Nanobody recognition of a TFIIB-type domain-containing protein

A glycine in a β-strand distinguishes this site on a TFIIB-type domain-containing protein from a Verrucomicrobiota bacterium. Having no side chain, it lets a binder approach the backbone closely.

Target sequence: MTQIPILTKWKFVVEFEDDETKEVSGTIGQADTLEQCDGLIEYDTQFHSSHGRTVVNAEAAEICGNCDGAGMVSTVNDGRVICEACSGHLGPISTLRFAR

Starting nanobody: QVQLVESGGGSVQAGGSLRLSCAASGSISSDYILGWFRQAPGKEREGVAALFEFFNVTYYANSVKGRFTVSLDNAKNTVYLQMNSLKPEDTALYYCAAAEVIDYIPLDPSSYDYWGQGTQVTVSA

This is the structural model for those sequences.
């Protein structure tokens, strides 16, 4: 039986700490492909490093492009149904952790 | 679009525990950051704990690390603050907050768009 591949996208987080104040911050992004995601994380890492902030964590997760990892979608009748694209898969399909 | 209602506050003696709840109405997506803040009389509101559920990332003020735990029950749309080893210094009005964010400072109230009305916690010596 041939499975129909699901459309996915990537969500990522970069967490950083200000070198002087020690204030912790984060930024969230999305990308259509892992290659785009890698590029965005690398850009953010270089940007923050050049601006006196230390990246302390960077993670990415592949998610269902239809339900964004919720496993359910809303209906027009105020109901919720299992996302048919991923068959109700909750959360990430795959994850990656990036060296800082 | 998001309404937040805190509960679970009360009076307790030092060393005791309390669990605060924050029920959210409306949609809280995985793109939300959820936070707990507190304000004692005459002081500015300060961040206590925050959670970005999607990546399971939590943040704590240094004054509460190891004593407080933030968590989320997605089925109930409810965020919790478990407070253990309470001290008189923890006495304050506690607020739940939420925001859909791209850039955030998790313990800074300016990063949050939606706020509850607060629940009082009083810790006696």
């Amino acid at each position: 039986m041939t499975q129909i591949p699901i459309l996915t996208k990537w969500k990522f987080v970069v967490e950083f700490e200000d070198d002087e104040t020690k204030e912790v911050s984060g930024t969230i992004g999305q990308a259509d492909t892992l290659e785009q995601c890698d590029g965005l994380i690398e850009y953010d890492t270089q940007f923050h490093s050049s601006h006196g902030r230390t990246v302390v964590n960077a993670e990415a997760a592949e998610i269902c492009g239809n339900c964004d990892g919720a496993g359910m979608v809303s209906t027009v009748n105020d109901g919720r149904v299992i996302c048919e694209a991923c068959s109700g898969h909750l959360g990430p399909i795959s994850t990656l952790r990036f060296a800082r | 679009q998001v309404q937040l209602v805190e509960s679970g506050g009360g009076s307790v003696q030092a060393g005791g525990s309390l669990r605060l709840s924050c029920a959210a109405s409306g949609s809280i997506s995985s793109d939300y950051i959820l936070g707990w803040f507190r304000q004692a009389p005459g002081k500015e509101r300060e961040g206590v704990a925050a959670l970005f559920e999607f990546f399971n990332v939590t943040y704590y003020a240094n004054s509460v690390k190891g004593r407080f735990t933030v968590s989320l029950d997605n089925a109930k749309n409810t965020v919790y603050l478990q407070m253990n080893s309470l001290k008189p210094e923890d006495t304050a009005l506690y607020y739940c907050a939420a925001a859909e964010v791209i850039d955030y400072i998790p313990l800074d109230p300016s990063s949050y768009d939606y706020w509850g009305q607060g629940t009082q916690v009083t810790v006696s010596a």

All structures and outcomes here come from computation, and none has been checked by experiment. Residues are numbered sequentially along each chain, not by an antibody convention.

The glycine is target Gly26. The binder's CDR3 loop forms backbone hydrogen bonds with it and with target Ile28, CDR2 lays aromatic rings across the target's strands, and CDR1 reaches target Lys11. Each trial mutates the baseline, the best binder so far, and is compared with it.

Trial 1. S30T with Y59F reduces predicted binding. Binder Ser30 has no steady contact, but Tyr59 hydrogen-bonds to target Glu15 and rests against target Val24. The variant cannot be placed reliably, so loss of the tyrosine hydroxyl is only a plausible cause.

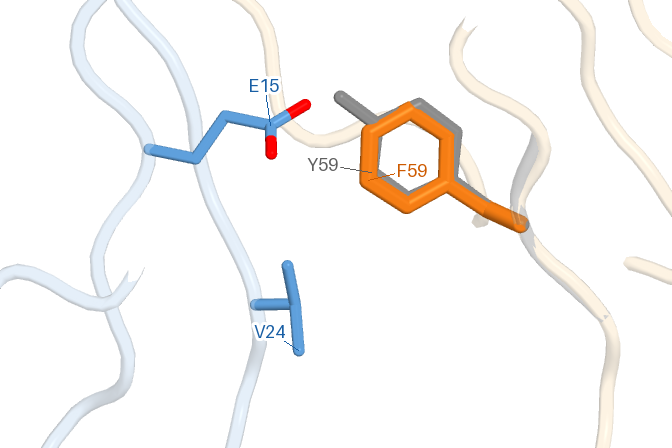
Y59F overlaid on the earlier pose near target Glu15 and Val24, with the old side chain gray, the new orange and target residues blue. Each close-up shows one of several predicted models, with close polar atoms joined by dashes; the description keeps to bonds found in a majority of the models.

Trial 2. F55K with P106L comes out far behind in the prediction. Binder Phe55 covers target Lys11 to Val13 and Glu59 to Ala61, whereas binder Pro106 only grazes target Val24 and Ser25. No dependable pose emerges, but charged lysine is probably a poor substitute for that broad nonpolar face.

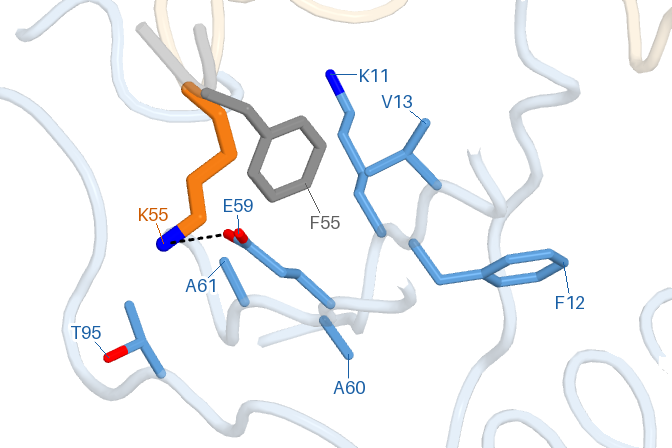
F55K beside target Lys11, Phe12, Val13 and Glu59 to Ala61.

Trial 3. Y104F with P106I is expected to hurt. Binder Tyr104 lies against target Gly26 and Ile28 and bonds to the glycine's backbone. Phenylalanine could do the same, while replacing proline may loosen the loop, but the variant's uncertain placement leaves the cause open.

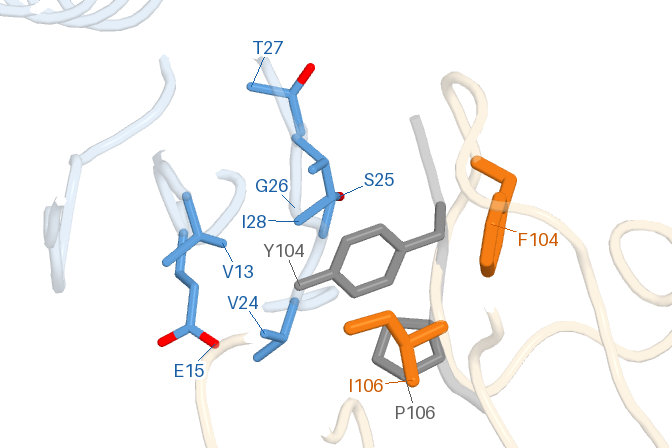
Y104F and P106I overlaid on the earlier pose along target Val24 to Ile28.

Trial 4. F54Y with Y104Q is far inferior by the score. Binder Phe54 contacts target Lys11, Ala61 and Ile63, and binder Tyr104 covers target Gly26. Both mutations add polarity to largely nonpolar contacts, a possible cost, though the new geometry is unresolved.

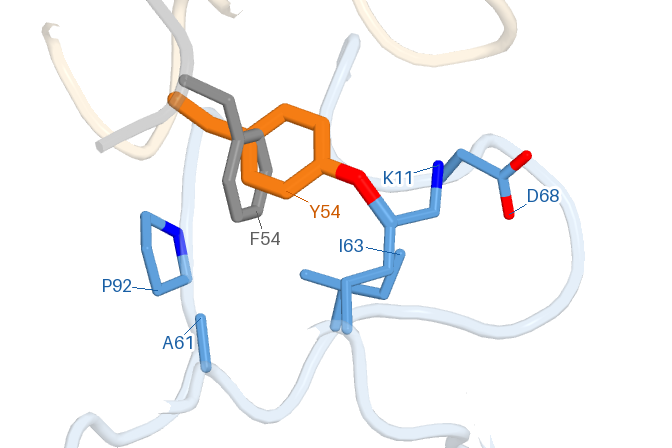
F54Y among target Lys11, Ala61, Ile63, Asp68 and Pro92.

Trial 5. Y104I with P106Y lowers predicted binding. A branched side chain replaces the flat ring over target Gly26, and a bulky one replaces the binder's proline. Either might spoil the fit, but no trustworthy pose shows how.

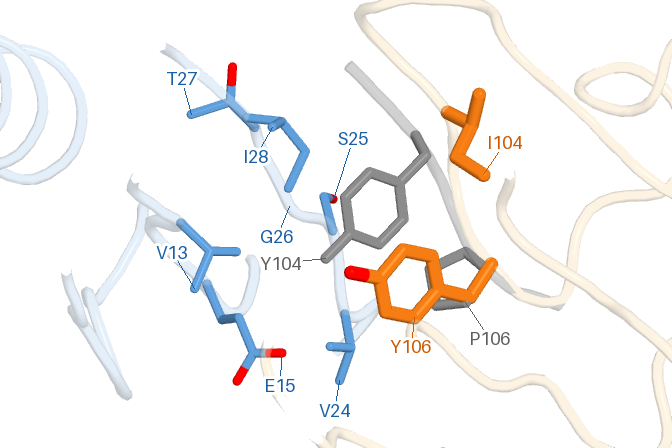
Y104I and P106Y superimposed on the earlier pose along target Val24 to Ile28.

Trial 6. S30K with D103P is expected to hurt greatly. Binder Ser30 lacks a steady partner, while Asp103 hydrogen-bonds to target Thr27. Proline removes the carboxylate and may distort the adjoining backbone pairing, although the model settles on no clear arrangement.

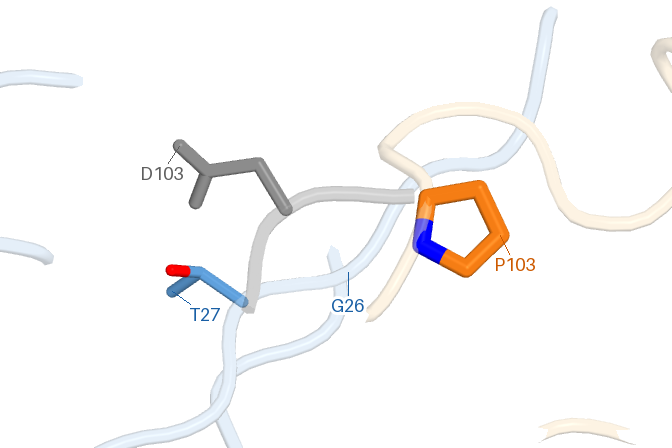
D103P laid onto the earlier pose beside target Gly26 and Thr27.

Trial 7. Y59H with V101L leaves predicted binding essentially unchanged. Binder His59 keeps the hydrogen bond to target Glu15 and the contact with Val24, suggesting that another polar ring can serve. Binder Leu101, like valine, only brushes target Ile28. Although binder Tyr104 gains a hydrogen bond to target Glu15, the starting design remains the baseline.

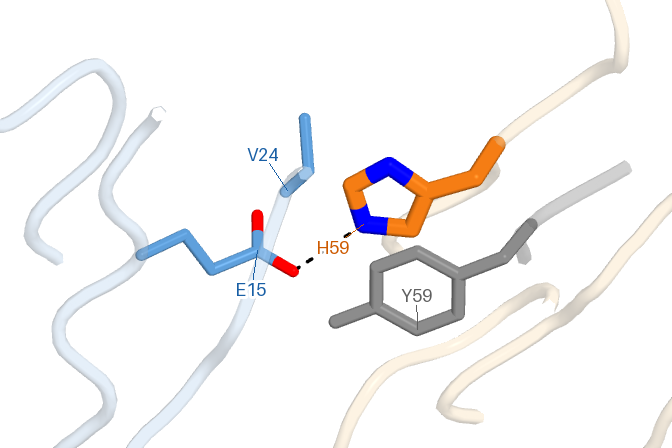
Y59H beside target Glu15 and Val24.

Trial 8. L34F with D103E improves predicted binding. Binder Glu103 rests against target Thr27 where aspartate made a hydrogen bond, and binder position 34 has no steady target contact before or after. These contacts do not explain the gain. Both mutations enter the baseline.

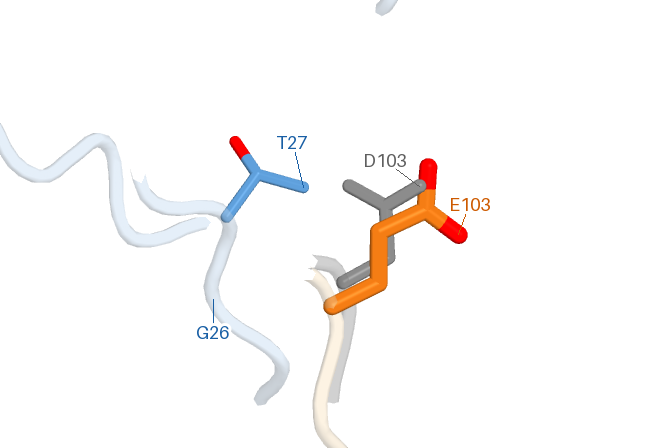
D103E beside target Gly26 and Thr27.

Trial 9. Y104F with P106I, now on the new baseline, comes out behind in the prediction. The pose shifts: binder Ile106 takes over the backbone bond to target Gly26, and binder Phe104 displaces Ile102 as the backbone partner of target Ile28. Binder Ile105 also leaves target Glu23. This slip in register suggests that the proline helps align the loop.

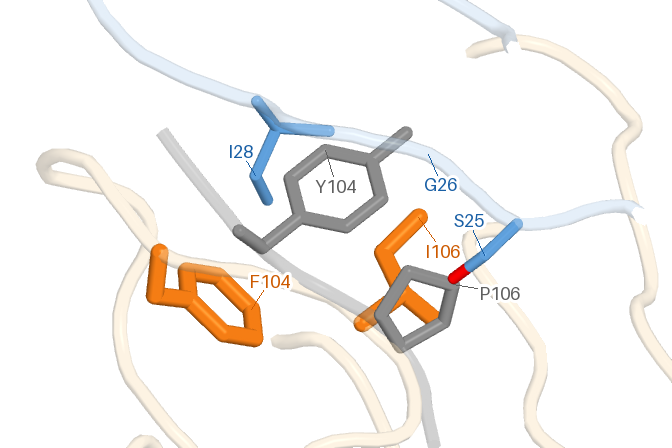
Y104F and P106I near target Ser25, Gly26 and Ile28, with the old binder laid onto the new pose.

Trial 10. F52L with Y104F is superior by the score. Binder Leu52 keeps contact with target Ile28 and adds Val13. Binder Phe104 retains the backbone bond and packing of tyrosine while also reaching target Val13 and Thr27. Fuller nonpolar packing may explain the gain, which cannot be assigned to either mutation alone. Both are carried forward.

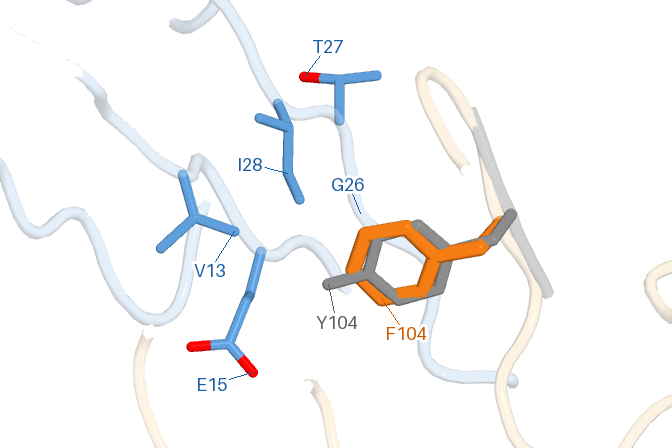
Y104F among target Val13, Glu15 and Gly26 to Ile28.

Trial 11. With F55M and I105Y, predicted binding is reduced. Binder Met55 holds target Glu59 to Ala61 but gives up Lys11 to Val13, and binder Phe54 trades target Ile63, Gly91 and Pro92 for Phe12. Binder Tyr105 adds contact with target Ser25, while CDR1 meets target Asp68 with both a hydrogen bond and a like charge. The lost packing probably outweighs the additions.

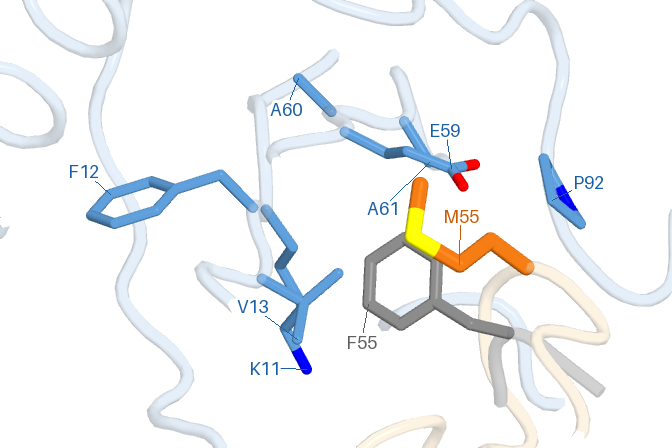
F55M beside target Lys11 to Val13 and Glu59 to Ala61.

Trial 12. I102T with I105T comes out ahead in the prediction. Binder Thr102 preserves the backbone bond to target Ile28. Binder Thr105 still touches target Glu23 and adds a hydrogen bond to target Ser25, although binder Phe55 loses target Ala61. Small hydroxyl-bearing side chains may suit this partly polar strand, and the pair joins the baseline.

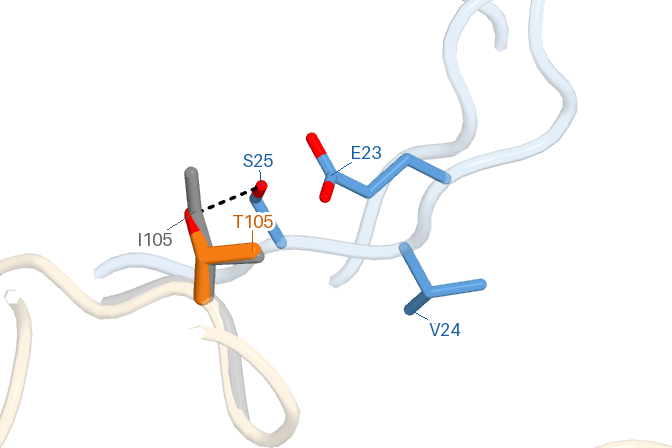
I105T beside target Glu23, Val24 and Ser25.

Trial 13. L52S with F104M sharply reduces predicted binding. Binder Leu52 and Phe104 both cover target Val13 and Ile28 in the baseline. The variant has no reliable pose, but a small polar serine and a flexible methionine would probably leave this hydrophobic patch poorly filled.

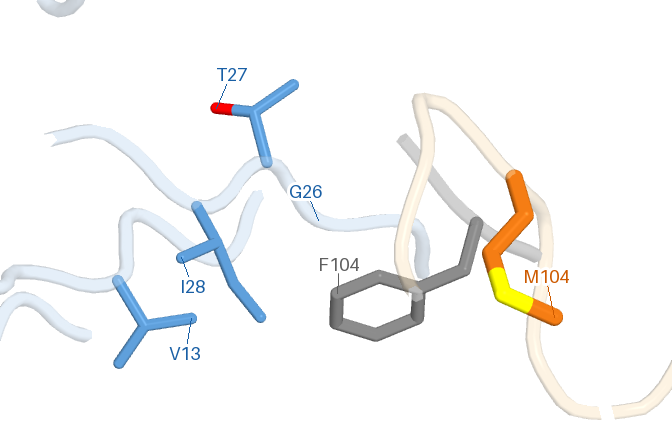
F104M overlaid on the earlier pose near target Val13 and Gly26 to Ile28.

Trial 14. D31N with F55I is about level by the score. Binder Asn31 turns a salt bridge with target Lys11 into a hydrogen bond. Binder Ile55 contacts only target Glu59 to Ala61, while binder Phe54 moves from target Ile63 and Pro92 to Phe12 and Ile28. This repacking may compensate for the missing ring. The baseline stands.

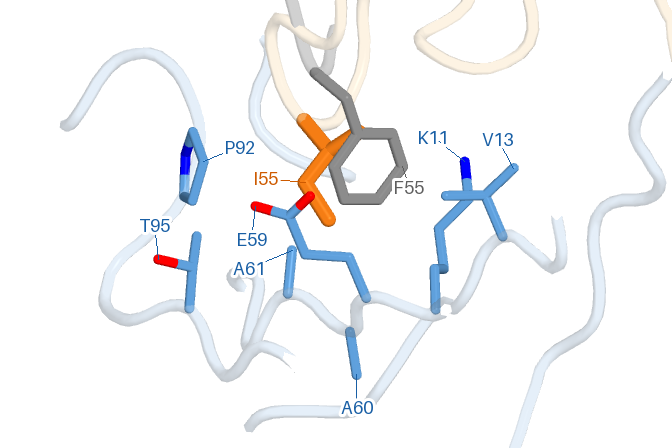
F55I near target Lys11, Val13 and Glu59 to Ala61.

Trial 15. D31N with V57K is expected to make little difference. Binder Lys57 forms salt bridges with target Glu15 and Glu59, which valine scarcely reached, but also approaches the positive target Arg97. Binder Asn31 again holds target Lys11 by a hydrogen bond, and binder Leu52 loses target Val13. Gains and costs seem to cancel, and neither mutation is kept.

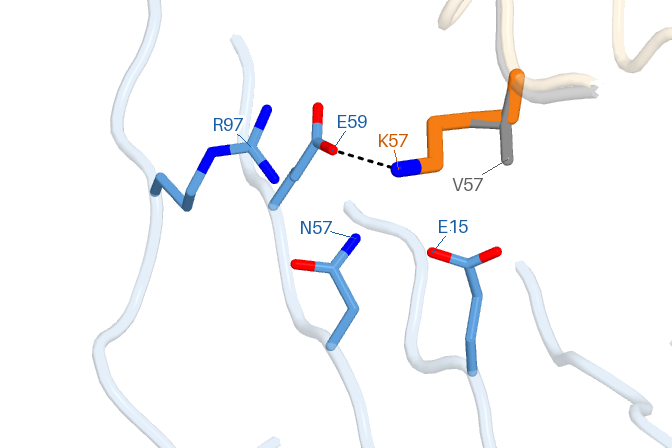
V57K among target Glu15, Asn57, Glu59 and Arg97.

Trial 16. D31G with Y59V falls far behind in the prediction. Binder Gly31 cannot pair with target Lys11, and binder Val59 loses both the hydrogen bond to target Glu15 and the contact with Val24. Binder Phe54 also slips off target Lys11 and Ala61. New contacts elsewhere apparently cannot replace both polar anchors.

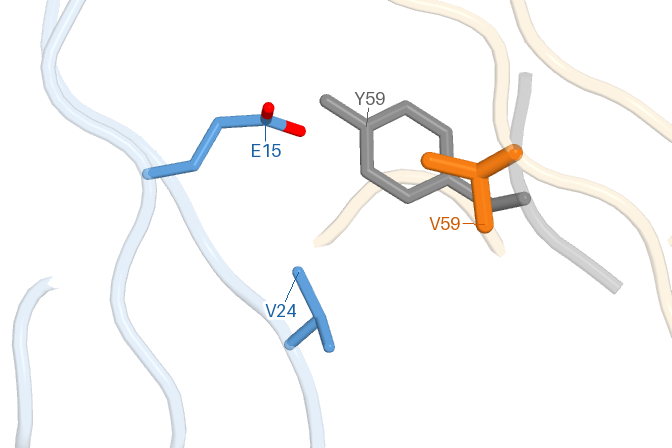
Y59V beside target Glu15 and Val24.

Trial 17. F55M with N56D is inferior by the score. Binder Met55 gains target Ala61 but loses Lys11 and Phe12, and binder Phe54 loses target Pro92. Binder position 56 has no steady contact in either form. Methionine again looks a poorer fit, though the added negative charge could contribute.

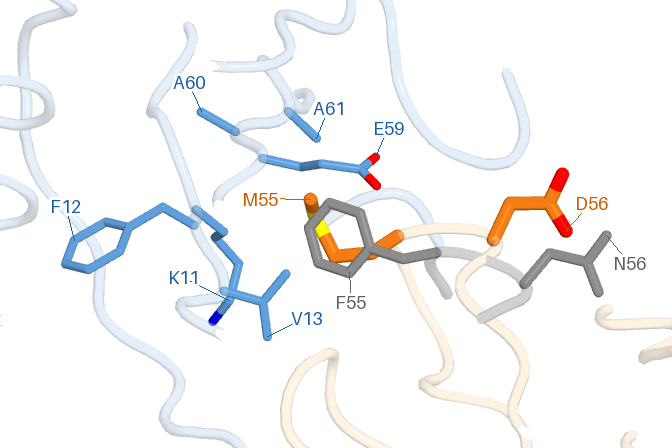
F55M and N56D near target Lys11 to Val13 and Glu59 to Ala61.

Trial 18. T102G with F104D greatly reduces predicted binding. These binder positions supply the backbone bonds to target Ile28 and Gly26. No convincing pose results, but glycine probably loosens the segment, while aspartate brings charge to the nonpolar patch around target Val13.

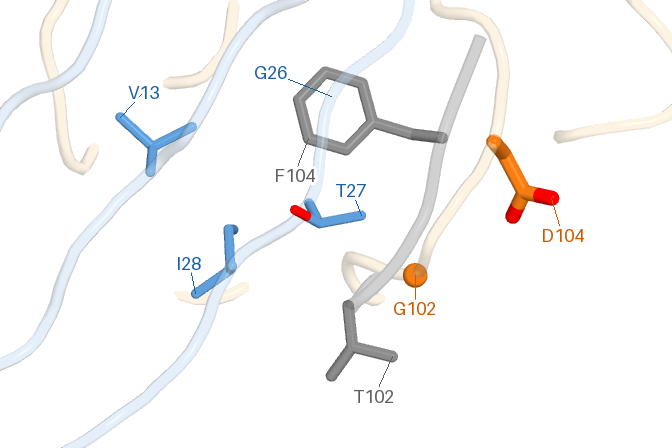
T102G and F104D overlaid on the earlier pose near target Val13 and Gly26 to Ile28.

The best design is the baseline from trial 12, carrying L34F, F52L, I102T, D103E, Y104F and I105T. Its predicted binding is far better than that of the start, and its interface is modelled with moderate confidence.

Final sequence: QVQLVESGGGSVQAGGSLRLSCAASGSISSDYIFGWFRQAPGKEREGVAALLEFFNVTYYANSVKGRFTVSLDNAKNTVYLQMNSLKPEDTALYYCAAAEVTEFTPLDPSSYDYWGQGTQVTVSA

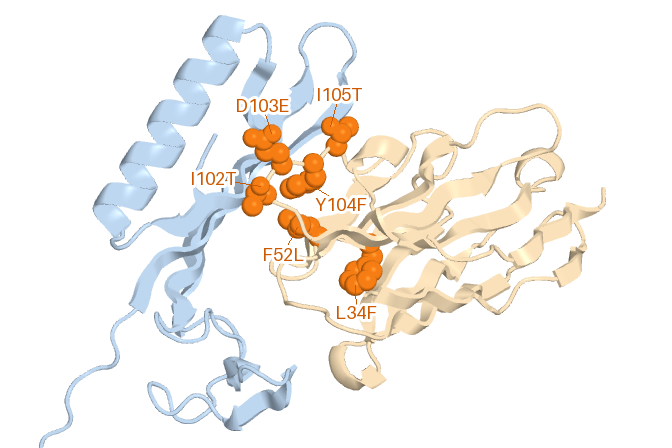
The final complex, with the target pale blue, the binder pale orange and side chains that differ from the start as orange spheres.

The predictions favor a binder whose backbone at positions 102 and 104 pairs with target Ile28 and Gly26, with binder Pro106 retained. They favor leucine at binder position 52 together with phenylalanine at 104 over target Val13 and Ile28, and phenylalanines at binder positions 54 and 55, although isoleucine at 55 appears tolerated. Around this core, the preferred binder side chains are polar: aspartate or asparagine at 31 for target Lys11, tyrosine or histidine at 59 for target Glu15, and threonine at 105 for target Ser25.

Changes to avoid in the binder include lysine or methionine at 55, loss of the ring at 104, proline at 103, and removal of the polar groups at 31 and 59 together. Because every trial pairs two mutations, each single-position preference remains an inference.